Biochemist: What is the target, and what is its site like?

Structural biologist: It is a DUF6892 domain-containing protein from Pseudomonadota, possibly just one domain of it. The site spans helices, strands and loops, mixing acidic side chains with aromatic and aliphatic ones. Every structure and binding effect we discuss is computed, not measured.

Biochemist: Here is the target sequence: MNDNLKLLVLGWLYLEDEMIKSQLDNIHAMGFQDLIYGDNKKYAWFACIPEVRERILAIEISDKQLARVDYLSGECCDTHSMIMPNWDGTGDEFDLESFEGIEKLTNLKCLELLQLEKVIDGHKLLEMQLTEINSCEGLSDAIVIELERRGVVFS

And the starting antibody Fv: VH: EVQLVESGGGLVKPGGSLRLSCAASGFLFRYKFMNWVRQAPGKGLEWVGRIYPGSNGPPTDYAAPVKGRFTISRDDSKNTLYLQMNSLKSEDTAVYYCTTDISIGRGGRVFNYWGQGTLVTVSS VL: QSVLTQPPSVSGAPGQRVTISCTGSSSNNVERYLIYWYQQLPGTAPKLIIYGNSNRPSGVPDRFSASKSGPSASLAITGLQAEDEADYYCQSGLSIFITEPVFGTGTKVTVL

The predicted pose of the binder on its target:
């Protein structure tokens, strides 16, 4: 699974799965934000914290957990906020470059607020059972037209 | 257009109960956190609680003054948020707003859409 | 739990600059949290004017700006206009999934 896709998946599972929530809460409780805010700062104000990113990406997600993912949003993702506490929405550190592994989300129905300009494999969405795509940027016109023909609602 | 419309406010005696509703439209209600925020007359804003999006029995969080007395629920098939208020006290008198953190881009979750509010008066 | 303290009121003449402070308690709440600002015109619901410490939603004039430094955040209104007369609230939140949102005490802006 592409790393930035995995961060979105974990961000949603934080709400839906108690085991994922517990693992993410444990990482946050380690207090790595002190590497930005503490007296012995290691990272700049708008930097990602690699120690947090590494630990979050090491979380294993079972097929049963993946089946619970019906929605992905680029907004207010808690994994992003844990990795980059001062992230203000500017920049591309969390933008998707690939849908590698998205086929494992067998119940995925809705995408929202994704920056997709860098995605090279947008055709993978045609293999999904999507019903709705809201406020996503950067899909090719050919893919949008085909998804609409299949009944996907764009907003 | 995003719309949030509260209803169910009114006059109630201490110890009584009241149920507020918030009708939502213009966004993907099923996937959003919903919140209640109140404002006593002439006072500031106070967060009351929230309900998570997701599957059956989504989690709820409450501010300490209302915990155990208030219950937030949602009906995704009707795009409606509810606040059940029990054991009401005079200090619960306020305008109650429903809010949602519909995305405004990459800036995190905020109370970016508000209803007009509904007044609850707890008085003998 | 944490209290965000704002001045009860500030005032300025049309065209002037006013600032509103938002200060956390001893728990260093403001430094570690994202700060949001709301405008509440008389008799209306609050309206978001600043999110993520310093960003403006679409439709909010650029005369509204905000910053955060150490234990304190600040909202500035330049080119003060009559319609800016309202109550203003700050609000803290790292992420609504992790922490309880806390509103500031509120500031009345009066245009002289």
């Amino acid at each position: 699974m592409n790393d930035n896709l995995k961060l979105l998946v974990l961000g949603w599972l934080y709400l839906e799965d108690e085991m994922i929530k517990s693992q993410l809460d444990n990482i946050h409780a380690m207090g790595f934000q002190d590497l930005i805010y503490g007296d012995n700062k290691k990272y700049a104000w708008f930097a990602c914290i690699p120690e947090v990113r590494e630990r979050i990406l090491a979380i294993e997600i079972s097929d049963k957990q993946l089946a619970r993912v019906d929605y992905l949003s680029g907004e207010c993702c808690d994994t992003h906020s844990m990795i980059m506490p001062n992230w203000d929405g500017t920049g591309d550190e969390f933008d998707l470059e690939s849908f590698e592994g998205i086929e494992k989300l067998t119940n995925l129905k809705c995408l929202e607020l994704l920056q997709l300009e860098k995605v090279i494999d947008g055709h993978k969405l045609l293999e999904m059972q999507l019903t709705e795509i809201n406020s996503c940027e950067g899909l090719s016109d050919a893919i949008v037209i085909e998804l609409e023909r299949r009944g996907v609602v764009f907003s | 257009e995003v719309q949030l419309v509260e209803s169910g406010g009114g006059l109630v005696k201490p110890g009584g109960s009241l149920r507020l509703s918030c009708a939502a439209s213009g966004f993907l209600f099923r996937y959003k956190f919903m919140n209640w925020v109140r404002q006593a007359p002439g006072k500031g804003l106070e967060w009351v609680g929230r309900i998570y999006p997701g599957s059956n029995g989504p989690p709820t969080d409450y501010a300490a003054p209302v915990k155990g007395r208030f219950t937030i629920s949602r009906d995704d098939s009707k795009n409606t948020l509810y606040l059940q208020m029990n054991s009401l006290k005079s200090e619960d008198t306020a305008v109650y707003y429903c809010t949602t953190d519909i995305s405004i881009g990459r800036g995190g979750r905020v109370f970016n859409y508000w209803g007009q509010g509904t007044l609850v008066t707890v008085s003998s | 739990q944490s209290v965000l303290t704002q001045p009860p009121s500030v005032s300025g003449a049309p065209g002037q600059r006013v600032t509103i402070s938002c200060t956390g308690s001893s728990s260093n709440n403001v430094e570690r949290y994202l700060i949001y600002w709301y405008q509440q015109l008389p008799g209306t619901a609050p309206k978001l004017i600043i999110y993520g410490n310093s960003n403006r939603p679409s439709g909010v004039p650029d005369r509204f700006s905000a910053s955060k430094s150490g234990p304190s955040a600040s909202l500035a209104i330049t080119g003060l206009q009559a319609e800016d007369e309202a109550d203003y609230y700050c609000q803290s939140g790292l992420s609504i999934f992790i922490t309880e949102p806390v509103f500031g005490t509120g500031t009345k802006v009066t245009v002289l």

Numbering is sequential along each chain. Antibody residues are marked heavy or light, and the rest are the target's. What does light N55W do?

Structural biologist: It is predicted to bind worse, so the starting Fv remains the working design. This CDR-L2 position rests against D88 with either side chain, but heavy R106 loses its hydrogen bond to the G89 backbone. A bulky indole may be a poor partner for this acidic loop.

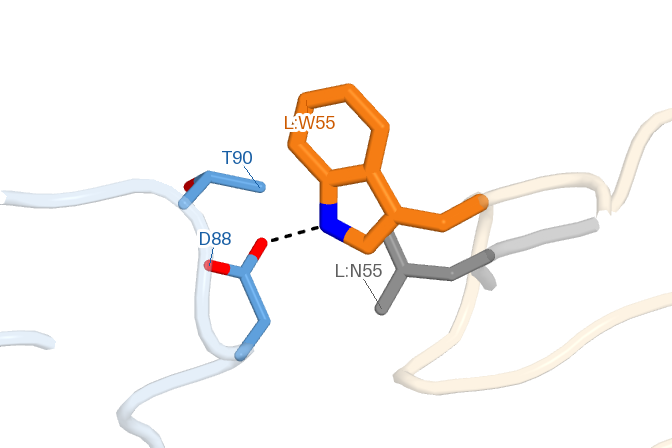
Light N55W near target D88 and T90, with the old side chain gray, the new one orange and target residues blue. In every panel, a dashed line is a polar contact in that particular model; the description keeps to bonds found in a majority of the models.

Biochemist: What about heavy L28I, heavy S103R and light F97I together?

Structural biologist: They are expected to reduce affinity sharply and are dropped. Originally, heavy L28 in CDR-H1 lies against N134, heavy S103 in CDR-H3 makes a backbone hydrogen bond with E75, and light F97 in CDR-L3 covers Y14 and L15. The variant has no reliable placement on the target, so I cannot single out a cause.

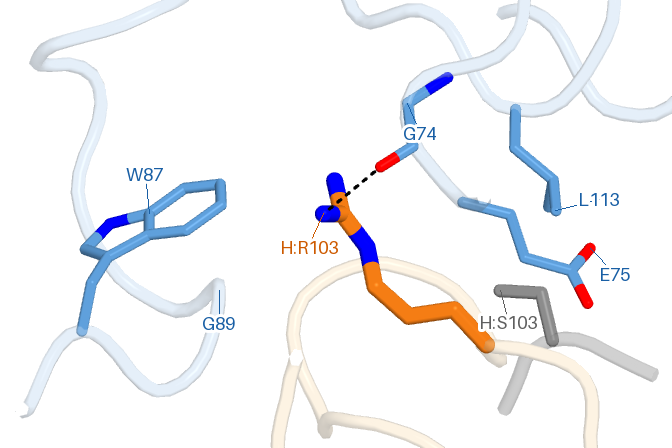
Heavy S103R with target G74, E75, W87, G89 and L113.

Biochemist: And heavy P53A, in CDR-H2?

Structural biologist: The predicted effect is negative, so proline stays. Its ring sits against W12, whereas alanine only grazes W12 and L15. Heavy R30 gains a salt bridge with E16, but light K68 leaves W45. The rigid, nonpolar ring probably suits the tryptophan better.

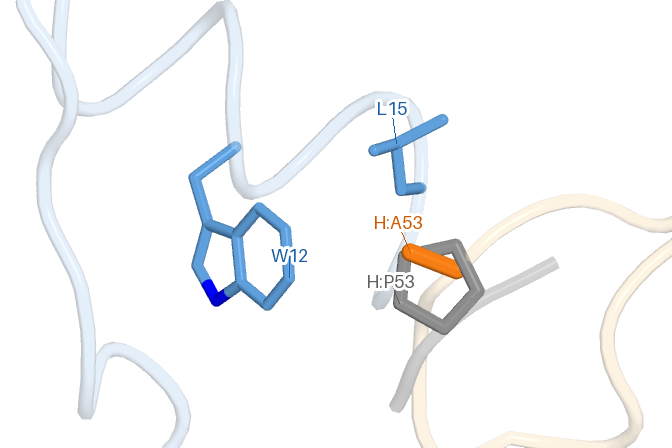
Heavy P53A beside target W12 and L15.

Biochemist: Next is heavy R109S, in CDR-H3.

Structural biologist: That is predicted to bind better and becomes the working design. Arginine leans on C76, while serine makes no lasting contact. Light I96 gains packing on M82, but heavy K32 and heavy S103 lose their interactions with E75. The contacts don't clearly explain the gain, though shedding a long side chain may let the loops settle.

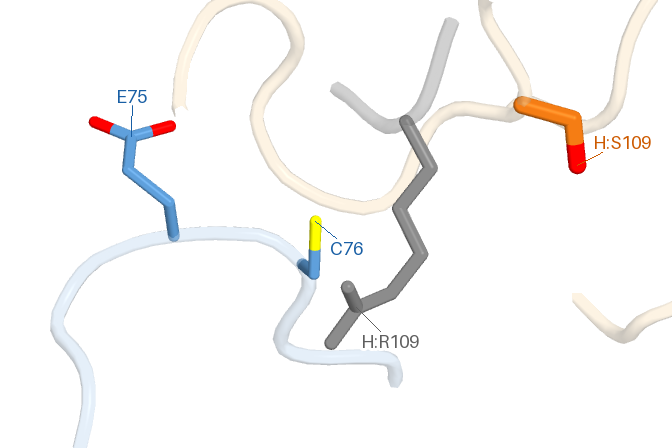
Heavy R109S near target E75 and C76.

Biochemist: What does heavy G107S do in that loop?

Structural biologist: Predicted binding is essentially unchanged, and the change is not kept. Glycine just brushes D78, and serine finds no steady partner for its hydroxyl.

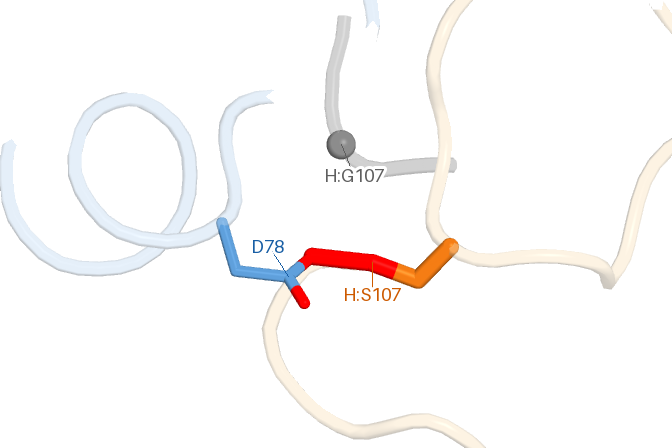
Heavy G107S near target D78, with the old binder laid onto the new pose.

Biochemist: Suppose we pair heavy R106S with heavy F111K, both in CDR-H3.

Structural biologist: The pair is computed to be favorable and joins the working design. The pose shifts. Heavy R106 lay on W87, whereas the serine forms backbone-to-backbone hydrogen bonds with G74 and L113 and also bonds to the Q115 backbone. Heavy F111 had no steady contact, but lysine forms a salt bridge with E112, lies against L113 and hydrogen-bonds to N134 and S135.

Heavy Y31 also gains a hydrogen bond to D70, and heavy K32 regains E75. A small residue plausibly lets the backbones meet while lysine complements the acidic surface, but this step cannot divide the credit.

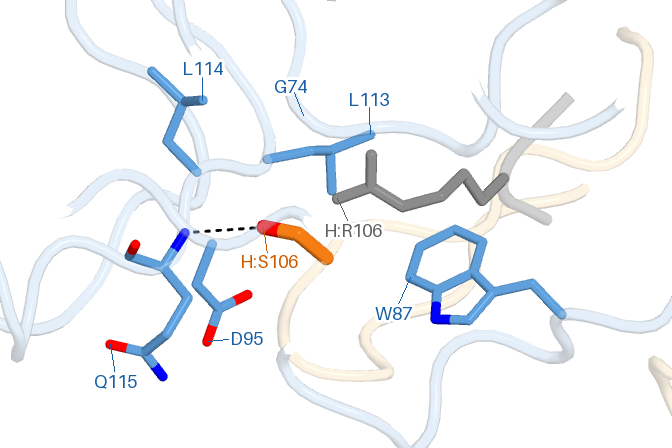
Heavy R106S with target G74, W87, D95, L113, L114 and Q115, with the old binder laid onto the new pose.

Biochemist: How do heavy Y31M and heavy G105N fare?

Structural biologist: They are predicted to bind much worse, and neither is kept. Heavy Y31, in CDR-H1, nestles against W12, Y71 and C110 and hydrogen-bonds to D70. Heavy G105, in CDR-H3, skims G74, E75, G89 and L113. No dependable pose emerges for the variant. Methionine lacks the ring and hydroxyl, and asparagine may crowd the loop, so either could be responsible.

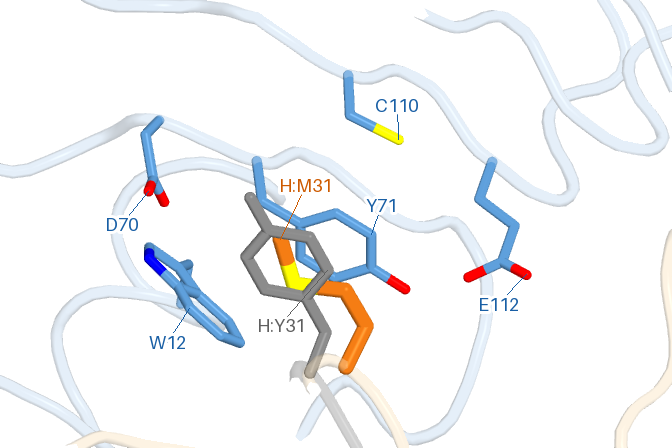
Heavy Y31M with target W12, D70, Y71, C110 and E112.

Biochemist: And light S95A, in CDR-L3?

Structural biologist: The predicted effect is neutral, so serine stays. It hardly reaches D78, and alanine has no steady contact. Light E31 gains packing on Y37 while heavy Y31 loses its bond to D70. The position seems peripheral.

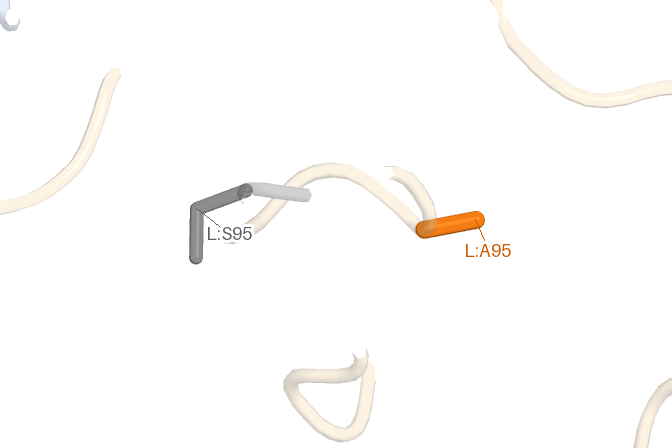
Light S95A, with the old binder laid onto the new pose and no target residue close enough to draw.

Biochemist: Now heavy Y31L, light Y51N and light I96Y.

Structural biologist: This set is computed to be strongly unfavorable and is discarded. Leucine at heavy 31 keeps W12 and Y71 but loses D70 and C110. Light 51, in the framework, only grazes D88 either way. At light 96 in CDR-L3, tyrosine keeps H28 and M82, trading D78 for Q33 and S81. Heavy P53 also leaves W12, and heavy I104 loses its backbone bond with C76. Several anchors seem to loosen at once.

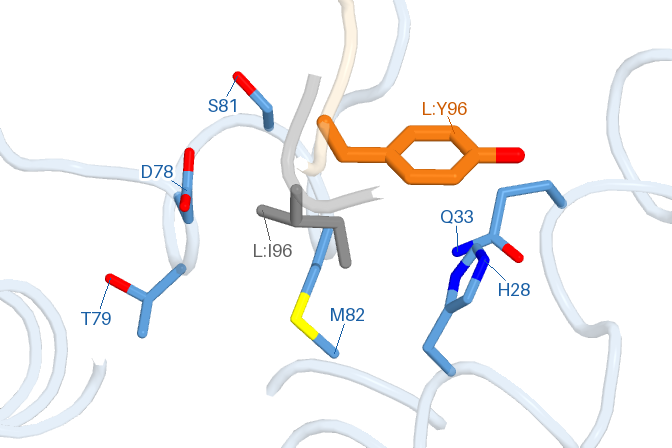
Light I96Y with target H28, Q33, D78, T79, S81 and M82.

Biochemist: What about heavy Y52N, heavy G107S and light T99K?

Structural biologist: Together they are expected to enhance affinity, and all enter the working design. Heavy 52 in CDR-H2 stays at the fringe of L15, and light 99 in CDR-L3 has no steady contact before or after. Heavy G107 only skimmed G89 and Q115, but serine pairs its backbone with L113, lies against L113 and E137, and hydrogen-bonds to the S135 backbone. Heavy K32 loses its bonds to Y71 and E75.

The same serine was neutral earlier, so the shifted pose may have brought partners within reach. The accompanying changes could also contribute.

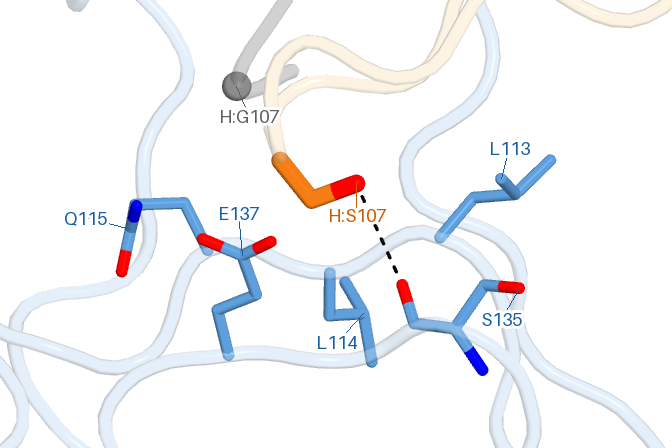
Heavy G107S with target L113, L114, Q115, S135 and E137.

Biochemist: Then heavy Y31S with light I96N?

Structural biologist: The predicted effect is strongly negative, so we keep neither. Tyrosine occupied the patch around W12 and Y71, and isoleucine lay against H28 and M82. The variant cannot be placed with confidence. Smaller polar residues probably give up nonpolar packing at both spots.

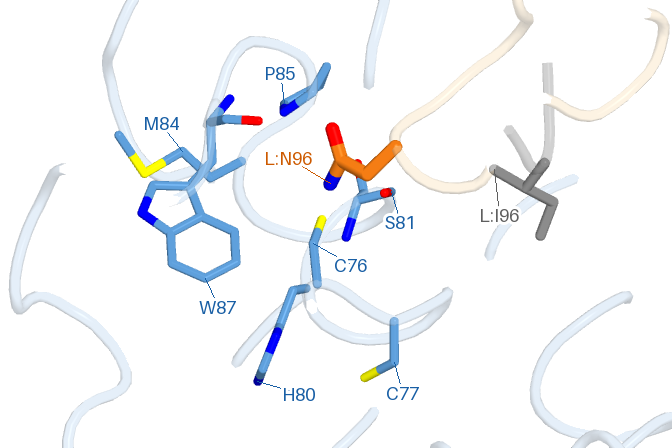
Light I96N laid onto the earlier design's pose, with target C76, C77, H80, S81, M84, P85 and W87.

Biochemist: Consider heavy Y31L, heavy S107H and light I96Y.

Structural biologist: That combination is predicted to bind far worse and is set aside. Leucine retains only Y71 of the tyrosine's partners. Histidine abandons L113, S135 and E137 for G89, D95 and Q115, and heavy S106 loses its backbone pairing with G74 and L113. Light Y96 moves from H28 and M82 to Y14 and D78. The larger rings may displace their loops, though the loss of heavy Y31 confounds that reading.

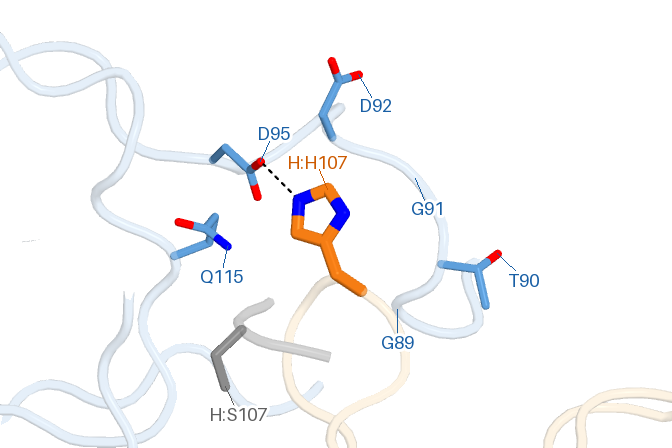
Heavy S107H with target G89, T90, G91, D92, D95 and Q115, with the old binder laid onto the new pose.

Biochemist: What happens with heavy Y31H, heavy G105S and light N55K?

Structural biologist: They are expected to reduce affinity, and the working design stands. Histidine, too, holds only Y71. Heavy S105 presses on L113, which glycine merely brushed, while heavy S106 loses its backbone pairing there. Light K55 replaces a hydrogen bond to D88 with a salt bridge, and heavy R30 switches from D70 to E132. The new charge pairs apparently don't offset the lost packing and backbone bonding.

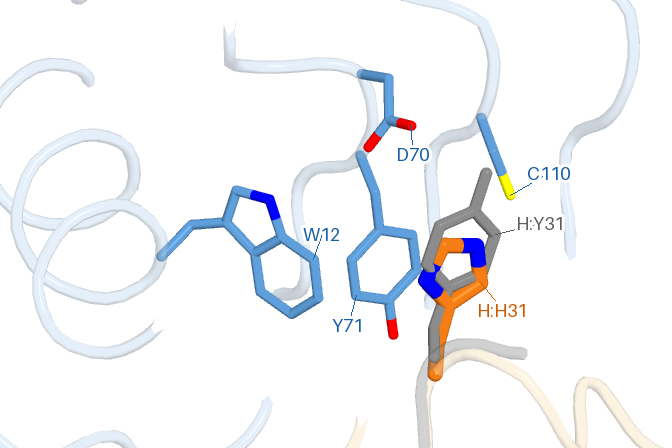
Heavy Y31H with target W12, D70, Y71 and C110.

Biochemist: And heavy P53D?

Structural biologist: It is computed to be highly unfavorable, so proline remains. Aspartate still contacts W12 but brings its negative charge close to E16. Heavy S55 gains a hydrogen bond to E16, and heavy S107 reaches Q115. Repulsion, added to the loss of the ring, could explain why this costs more than alanine did.

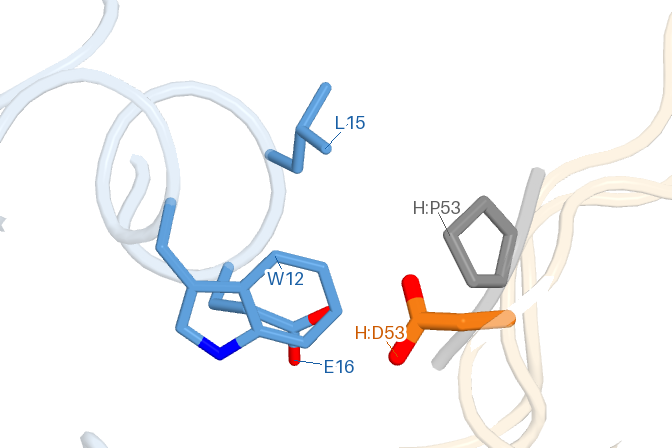
Heavy P53D beside target W12, L15 and E16.

Biochemist: Which design comes out best overall?

Structural biologist: The one carrying heavy Y52N, R106S, G107S, R109S and F111K, plus light T99K. It is predicted to bind far better than the start, with a confidently modelled interface.

Its sequence is: VH: EVQLVESGGGLVKPGGSLRLSCAASGFLFRYKFMNWVRQAPGKGLEWVGRINPGSNGPPTDYAAPVKGRFTISRDDSKNTLYLQMNSLKSEDTAVYYCTTDISIGSSGSVKNYWGQGTLVTVSS VL: QSVLTQPPSVSGAPGQRVTISCTGSSSNNVERYLIYWYQQLPGTAPKLIIYGNSNRPSGVPDRFSASKSGPSASLAITGLQAEDEADYYCQSGLSIFIKEPVFGTGTKVTVL

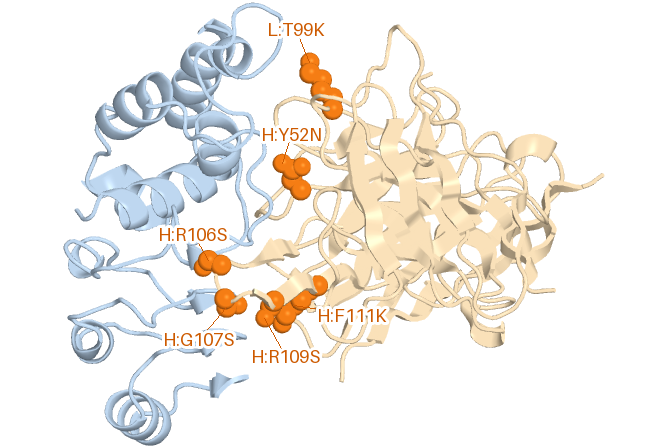
The final complex, with the target pale blue, the binder pale orange and side chains that differ from the start as orange spheres.

Biochemist: So what does this target want from a binder?

Structural biologist: The predictions favor tyrosine at heavy 31, packing among W12, Y71 and C110 and bonding to D70, with proline at heavy 53 against W12. Every variant replacing that tyrosine fares worse, although none changes it alone.

In CDR-H3, they favor small residues: serines at heavy 106 and 107 whose backbones pair with L113, and serine over arginine at heavy 109. Lysine at heavy 111 reaches L113 and S135. Positive side chains at heavy 30, heavy 32 and light 32 meet D70, E112 and D34, while nonpolar light I96 and light F97 cover the region around H28, M82 and P85.

They argue against an acid near E16, tryptophan at light 55, and trading established packing or backbone hydrogen bonds for extra salt bridges.